Designing a nanobody against an HPt domain-containing protein

The target is an HPt domain-containing protein from an unclassified Picosynechococcus, and the sequence used here may be just one domain of it. The site is mostly helical, with a little loop, and mixes hydrophobic, polar and charged side chains.

Target sequence: MFDDSRLAAEISLDDLMEIVSDDVEVLKDVLKSFLEDAPKLLQEMQNGLLSQDLETIERNAHTLKSNSRLFRAKIFAEQCQALEDNARQSNWSSVTVQVPKLCQNFQVIARVLTAKLEQL

The binder is a 118-residue nanobody, with three variable loops (CDR1, CDR2 and CDR3) on a framework.

Starting nanobody: QVQLQESGGGLVQPGGSLRLSCAASGSLSGAVVVGWYRQVPGKERELVATILSSGRTTFADSARGRFTISRGNAKNTVYLQMNNLKPEDTAVYYCWSLSLRGGAQLTWGQGTQVTVSS

The predicted pose of the binder on its target:
């Protein structure tokens, strides 16, 4: 609840709109690509928990961190950074908690971005 | 990291045609957006044409009906076909791409000069 409002409050499309020179149709397609791809990255991380694949968890956390910054999702990106760091350091006790939490928090990000996409 | 190189610019008479090429050091099939900007010195850049990963294309009003954008047979090339060129099309044309694969990456080429003059 409180984490949801903080995650949602930072999200903005202003940087991406500048990148695409105010082309709303291009903006929509970038959003759709992120919303389609990010769940796949998260599923691979969950699979990595089962197969003990810290390299995939680290790599996908890095990708998700970088992509989330396009939408000014700073808190979410910091959570991705922490997971990336813990995966790199083989901190398994932290990684097993962080991956499910990141999946839950992504649902907030996805809901906000989907609402913004529908308003375009 | 993908690098972009434009070619095909030059001097052409009004009403003429040019085809610009954008060659990437790697595949562009994973890019969300590939497109072309142009810039006249002292003015802001104008987005001219894009081709999206879906295959959908977009065009600036000034280019619609005269320009087309396409992917080459190789996955590392994008073309801008410019027909019925006008003096107002004179600019430096930049290839540009945005990819989300492996992280957000915005890449620009170095530009190619197009001059439309009688």
């Amino acid at each position: 609840m409180f984490d949801d409002s903080r995650l949602a409050a930072e999200i903005s499309l202003d940087d991406l709109m500048e990148i695409v020179s105010d082309d709303v149709e291009v903006l929509k397609d970038v959003l759709k690509s992120f919303l389609e791809d990010a769940p796949k990255l998260l599923q691979e991380m969950q699979n990595g928990l089962l197969s003990q694949d810290l390299e995939t968890i680290e790599r996908n956390a890095h990708t998700l961190k970088s992509n989330s910054r396009l939408f000014r999702a700073k808190i979410f990106a910091e959570q991705c950074q922490a997971l990336e760091d813990n995966a790199r350091q083989s901190n398994w006790s932290s990684v097993t908690v962080q991956v499910p939490k990141l999946c839950q928090n992504f649902q907030v990000i996805a809901r906000v971005l989907t609402a913004k996409l529908e308003q375009l | 990291q993908v690098q972009l190189q434009e070619s095909g610019g030059g001097l052409v008479q009004p009403g003429g045609s040019l085809r610009l090429s954008c060659a990437a050091s790697g595949s562009l099939s994973g890019a969300v957006v590939v497109g072309w900007y142009r810039q006249v010195p002292g003015k802001e850049r104008e987005l001219v044409a894009t081709i999206l990963s879906s295959g959908r294309t977009t065009f600036a009003d000034s280019a619609r009906g005269r320009f087309t954008i396409s992917r080459g047979n190789a996955k590392n090339t994008v073309y801008l076909q410019m027909n019925n060129l006008k003096p107002e099309d004179t600019a430096v044309y930049y290839c540009w791409s945005l990819s989300l694969r492996g992280g957000a990456q915005l890449t620009w080429g170095q530009g190619t000069q197009v001059t439309v003059s009688s």

All structures and binding effects described here are computed predictions, and none is an experimental finding. Residues are numbered sequentially along each chain, with no antibody numbering scheme. Every swap is in the binder, and each mutant is compared with the template, the best design so far.

At the start, the binder's CDR1 rests on the target's Val26, Val30 and Ser33, while CDR2 meets Glu25, Val26 and Asp29. CDR3 reaches Ile19, Val30, Phe34, Ser66, Asn67 and Leu70, and the framework touches Ile19, Ser21 and Asp23.

Problem: What does L100F, in CDR3, do to binding?

Solution: The mutant is predicted to bind much more weakly. Leu100 lies against the target's Phe34 and Asn67, with a backbone hydrogen bond to Asn67. Phenylalanine keeps all this and also reaches Val30 and Leu70. The contacts alone do not explain the loss, though a rigid ring may fit less comfortably than leucine. The template stays.

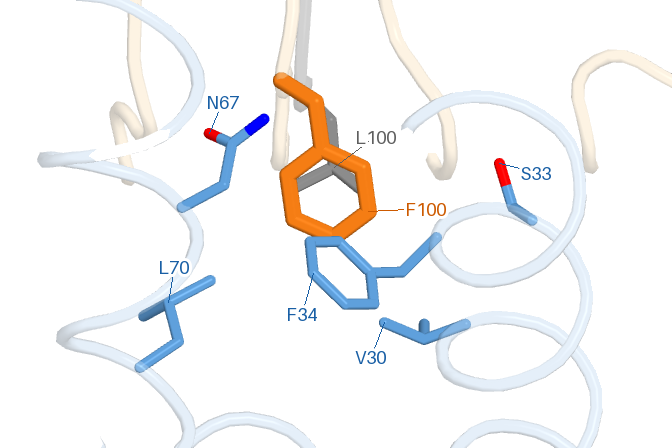
L100F, with the old side chain in gray, the new one in orange and the target's Val30, Ser33, Phe34, Asn67 and Leu70 in blue. Only one of the repeated predictions is pictured each time, with dashes for its possible hydrogen bonds; the description keeps to bonds found in a majority of the models.

Problem: How does T58K in CDR2 fare alongside L100I and G103S in CDR3?

Solution: The combination is predicted to be very harmful and is dropped. In the template, Thr58 grazes the target's Asp23 and Val26, Leu100 meets Phe34 and Asn67, and Gly103 skims Thr63, Ser66 and Asn67. The mutant cannot be placed reliably on the target, so its contacts are unknown and no single swap can be blamed.

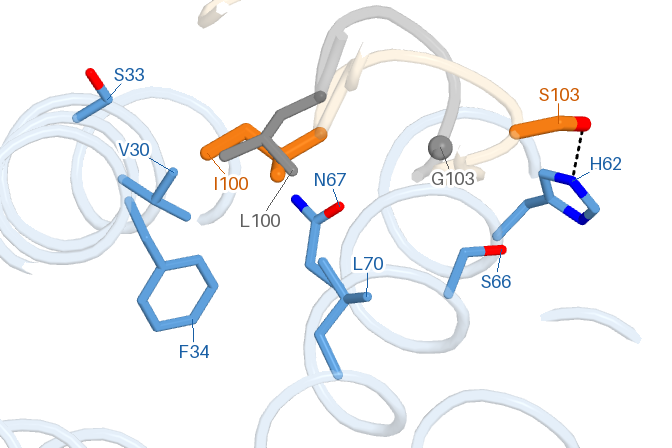
L100I and G103S near the target's Phe34, His62, Ser66 and Asn67.

Problem: What follows from L52S, in CDR2?

Solution: This swap is predicted to be helpful, and the mutant becomes the template. Leu52 leans on the target's Asp29, whereas the small, polar serine hardly reaches it. Elsewhere, the binder's Leu100 gains contact with the target's Ser33. The binder may settle a little differently, but the contacts give no firm reason for the gain.

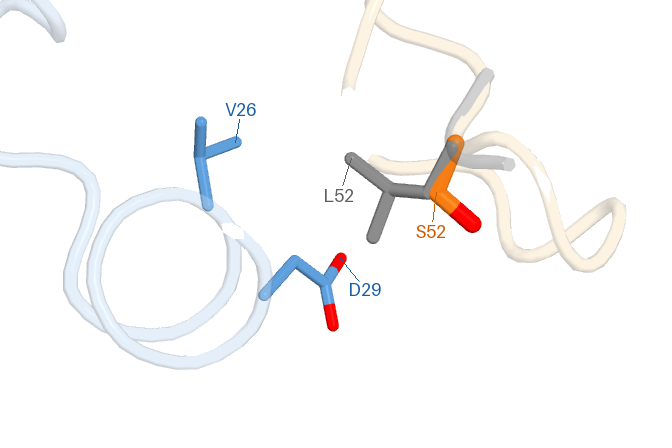
L52S beside the target's Val26 and Asp29.

Problem: Does L106I, in CDR3, make a difference?

Solution: It is predicted to be harmless, with no real gain, so the template stays. Leucine and isoleucine both rest against the target's Ile19. They share size and hydrophobic character, and this contact seems indifferent to where the side chain branches.

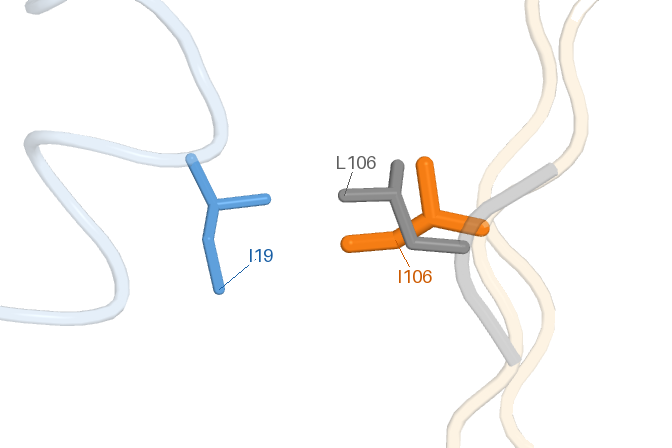
L106I next to the target's Ile19.

Problem: What happens with T58R in CDR2 plus A104P and L106M in CDR3?

Solution: Predicted binding is far weaker, and the swaps are discarded. In the template, Thr58 now hydrogen-bonds to the target's Asp23, and Leu106 touches Ile19. Ala104 sits against Leu70 while its backbone hydrogen-bonds to Ser66 and Asn67. Proline lacks a backbone NH and could disturb that arrangement, but no trustworthy complex emerges to separate the swaps.

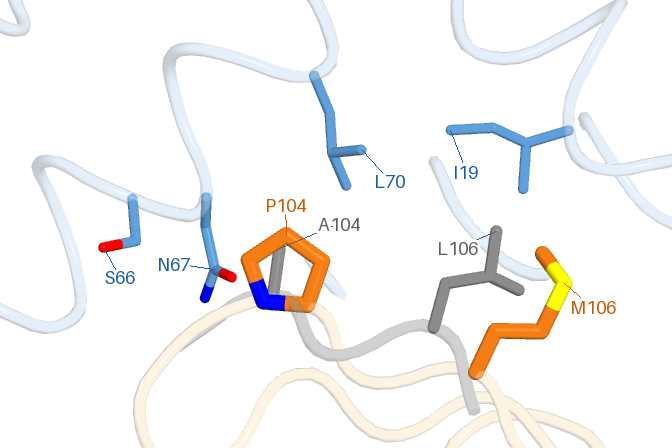
A104P and L106M with the target's Ile19, Ser66, Asn67 and Leu70.

Problem: How does L100F behave now that the template carries Ser52?

Solution: Again it is predicted to be very harmful, and Leu100 stays. The ring keeps the target's Phe34 and the hydrogen bond to Asn67, adds Val30 and Leu70, and gives up Ser33. The binder's Ser52 also settles against Asp29. Touching more hydrophobic residues evidently does not guarantee a better fit.

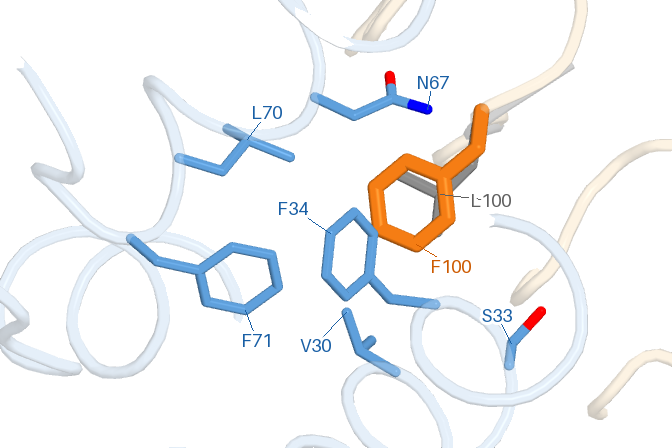
L100F among the target's Val30, Ser33, Phe34, Asn67, Leu70 and Phe71.

Problem: What comes of pairing S52L in CDR2 with R101G in CDR3?

Solution: This mutant is predicted to bind more weakly and is set aside. Leucine restores the fuller contact with the target's Asp29, while neither arginine nor glycine at binder position 101 holds any lasting contact. Undoing the earlier serine swap could account for the loss, but the pair leaves that unproven.

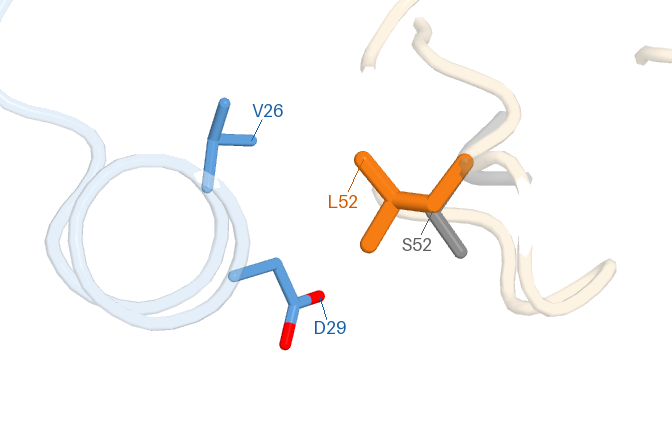
S52L near the target's Val26 and Asp29.

Problem: How does the template respond to S52K, in CDR2?

Solution: It is predicted to bind much more weakly, so Ser52 stays. Lysine lies against the target's Asp29, which serine only brushes, but forms no salt bridge with it. Meanwhile the binder's Arg56 loses its own bridge to Asp29. The lysine may disrupt an existing charge pair without replacing it.

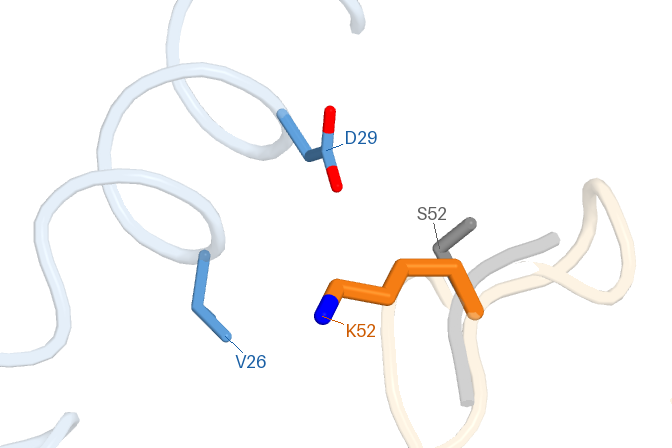
S52K beside the target's Val26 and Asp29.

Problem: What is the effect of A104G, in CDR3?

Solution: The swap is predicted to do great harm and is not kept. Alanine touches the target's Leu70 and makes backbone hydrogen bonds to Ser66 and Asn67, whereas glycine holds no stable contact at all. Removing a methyl group thus costs backbone interactions too, perhaps because glycine lets the loop wander.

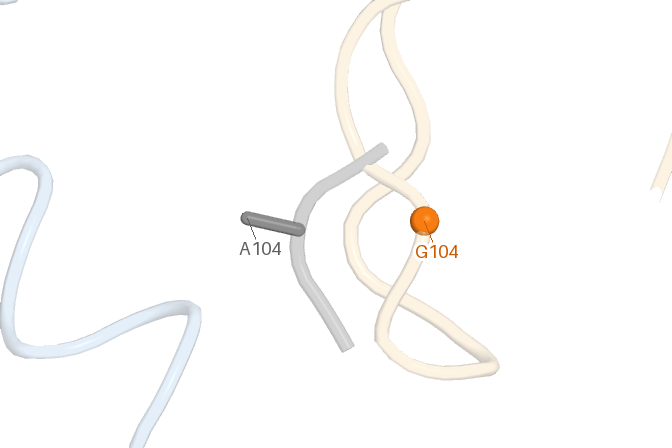
A104G, with the old binder laid onto the new pose and no target residue close enough to be drawn.

Problem: How do S52H in CDR2 and G102D and L106I in CDR3 work together?

Solution: Weaker binding is predicted, and the template stands. Histidine presses on the target's Asp29 more than serine does. Asp102, like the glycine before it, only skims His62 and Thr63, and Ile106 keeps the Ile19 contact. Since L106I is neutral alone, suspicion falls on the other swaps, though the contacts show no clear cause.

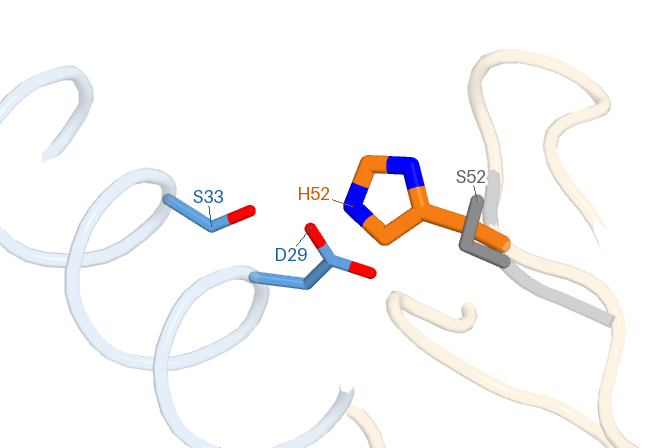
S52H with the target's Asp29 and Ser33.

Problem: What results from S53R in CDR2 together with R101G in CDR3?

Solution: The mutant is predicted to bind more tightly, and both swaps enter the template. Ser53 has no lasting partner, but arginine forms salt bridges with the target's Glu36 and Asp37. Gly101 lightly touches Thr63, which Arg101 does not. The binder's Ser52 also moves against Asp29, and its Val32 loses the target's Val30. A long, positive side chain suits the acidic pair and plausibly explains the gain, although S53R is not tested alone.

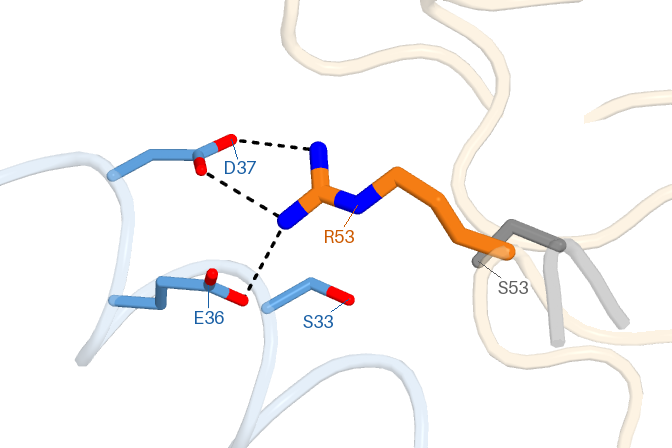
S53R with the target's Ser33, Glu36 and Asp37.

Problem: Where do R53Y in CDR2 and W96V and L106F in CDR3 lead?

Solution: They are predicted to be severely harmful and are dropped. Tyrosine lacks the charge that pairs Arg53 with the target's Glu36 and Asp37. Valine replaces a tryptophan that by now just grazes Val20, and phenylalanine enlarges the residue facing Ile19. Any of these could matter, as the mutant has no dependable modelled position.

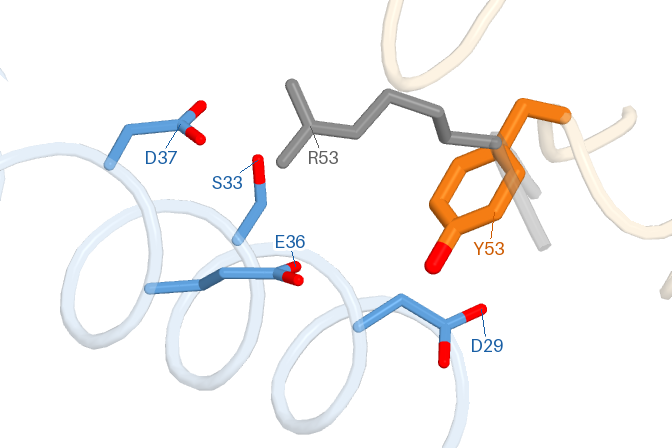
R53Y near the target's Asp29, Ser33, Glu36 and Asp37.

Problem: What does S52L do alone, in a template carrying Arg53 and Gly101?

Solution: Here it is predicted to be harmless but no improvement, so serine stays. Leucine keeps the contact with the target's Asp29 and adds Val26. The binder's Arg53 now rests on Ser33 and hydrogen-bonds to its backbone, and Ser54 hydrogen-bonds to Asp29. Serine's earlier advantage is gone, suggesting that the preference at position 52 depends on the rest of the binder.

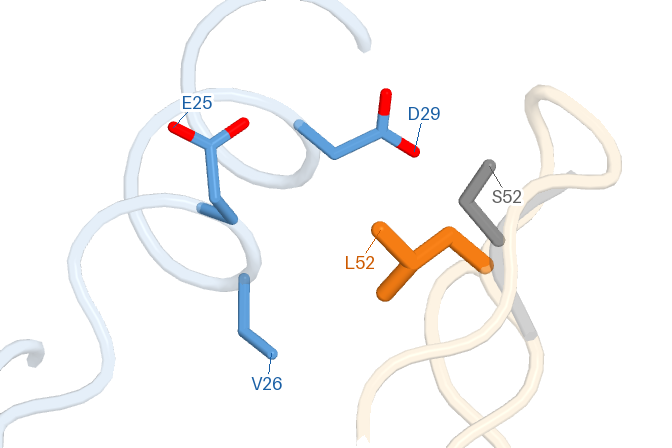
S52L with the target's Glu25, Val26 and Asp29.

Problem: How does V33F in CDR1 combine with A104V and L106E in CDR3?

Solution: A large loss of binding is predicted, and none is kept. The template's Val33 meets the target's Val26, Ala104 fits beside Ser66, Asn67 and Leu70, and Leu106 meets Ile19. Extra bulk at 33 or 104 could crowd the interface, and a charge may suit Ile19 poorly. These remain guesses, because the mutant's placement is uncertain.

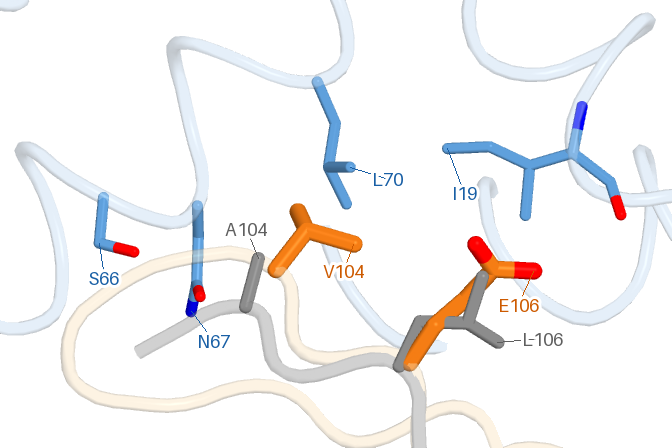
A104V and L106E, laid onto the earlier design's pose, with the target's Ile19, Ser66, Asn67 and Leu70.

Problem: What changes with T50N, in CDR2?

Solution: The swap is predicted to be harmful, so Thr50 remains. Both residues touch the target's Val26, but asparagine's polar amide probably suits it less than threonine's methyl group does. Elsewhere, the binder's Arg53 gains contact with Ser33, and its framework Tyr37 loses a hydrogen bond to the backbone of Ile19.

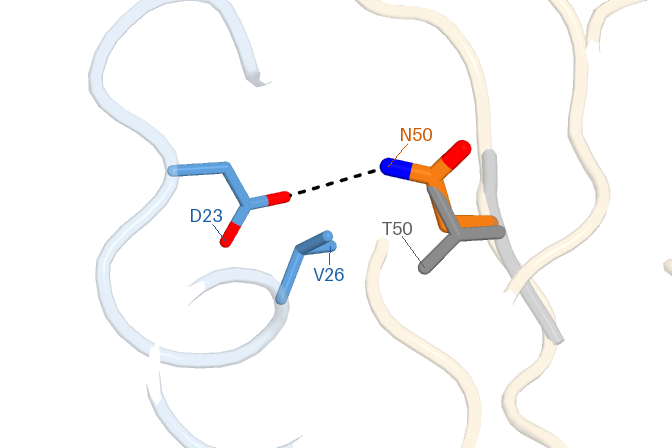
T50N beside the target's Asp23 and Val26.

Problem: What do A31V in CDR1, R53S in CDR2 and L100F in CDR3 do together?

Solution: This mutant is predicted to bind far more weakly and is discarded. Ala31 has no regular target contact, but R53S removes the charge paired with the target's Glu36 and Asp37. L100F, beside Phe34 and Asn67, is already costly alone in earlier templates. Both are likely contributors, though no reliable complex is available to check.

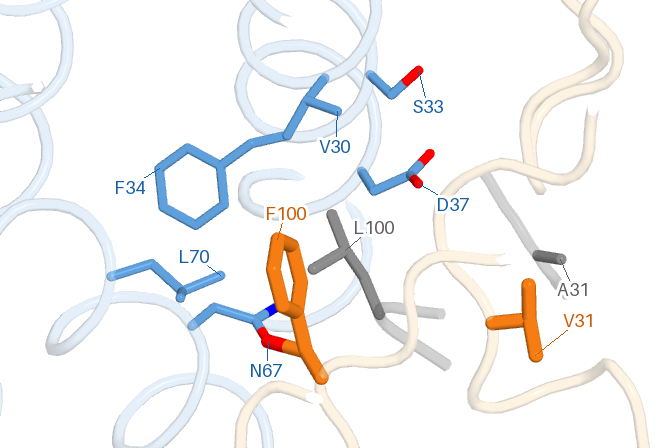
L100F and A31V with the target's Val30, Phe34, Asp37, Asn67 and Leu70.

Problem: What do A31I in CDR1, S52R in CDR2 and L106Q in CDR3 do together?

Solution: Tighter binding is predicted, and all three join the template. Where serine simply touches the target's Asp29, arginine forms a salt bridge with it and also lies along Val26. Ile31, like alanine, stays clear of the target, and Gln106 keeps the Ile19 contact. The binder's Ser54 and Thr58 gain hydrogen bonds to Asp29 and Asp23 respectively, while Tyr37 loses its bond to the Ile19 backbone. Arginine's broad guanidinium group may pair with Asp29 where lysine does not, but no swap is isolated here.

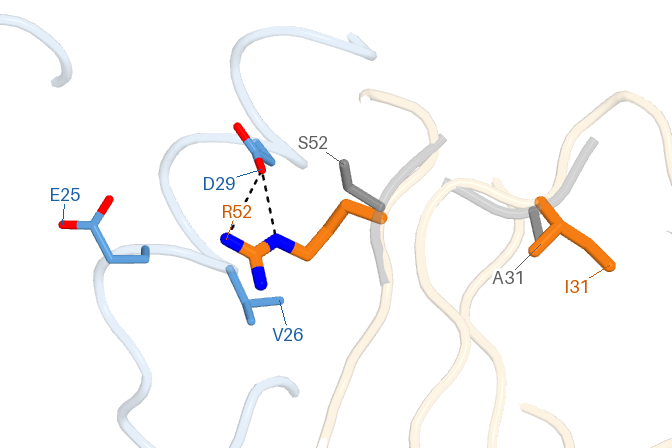
S52R and A31I with the target's Glu25, Val26 and Asp29.

That mutant is the best design overall. It differs from the start by A31I, L52R, S53R, R101G and L106Q, and is predicted to bind much more tightly, with a confidently modelled interface.

Final nanobody: QVQLQESGGGLVQPGGSLRLSCAASGSLSGIVVVGWYRQVPGKERELVATIRRSGRTTFADSARGRFTISRGNAKNTVYLQMNNLKPEDTAVYYCWSLSLGGGAQQTWGQGTQVTVSS

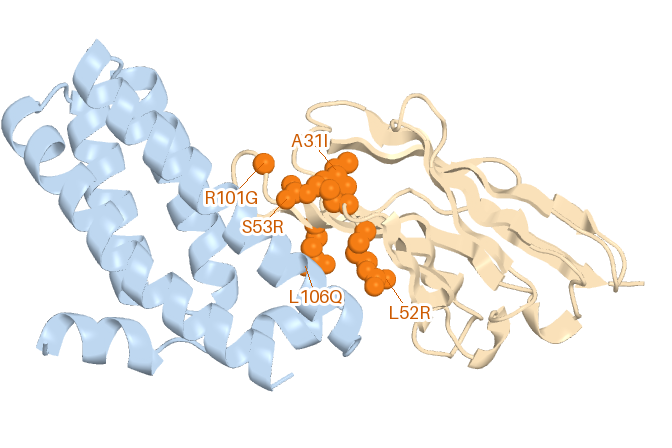
The final complex, with the target in pale blue, the binder in pale orange and the side chains that differ from the start as orange spheres.

For this target, the predictions favor a CDR2 that answers the acidic residues. Arg52 pairs with the target's Asp29, and Arg53 with Glu36 and Asp37, although each arrives with other swaps. The small hydroxyl-bearing Ser54 and Thr58 hydrogen-bond to Asp29 and Asp23. Positive charge is not welcome everywhere: Lys52 is predicted to be very harmful, and the binder's Arg56 ends up near the target's like-charged Lys32.

In CDR3, the predictions favor leucine at 100, against the target's Ser33, Phe34 and Asn67, and alanine at 104, against Leu70, with the backbone hydrogen bonds to Ser66 and Asn67 intact. Position 106 seems more tolerant, meeting Ile19 as leucine, isoleucine or glutamine. Around them, the binder's Val33 and Thr50 cover the target's Val26, Leu98 covers Val30, Val32 meets Ser33, and the framework's Tyr37 and Leu47 meet Ser21 and Asp23.

The clearest choices to avoid, by these predictions, are phenylalanine at 100, glycine at 104, lysine at 52 and, less severely, asparagine at 50.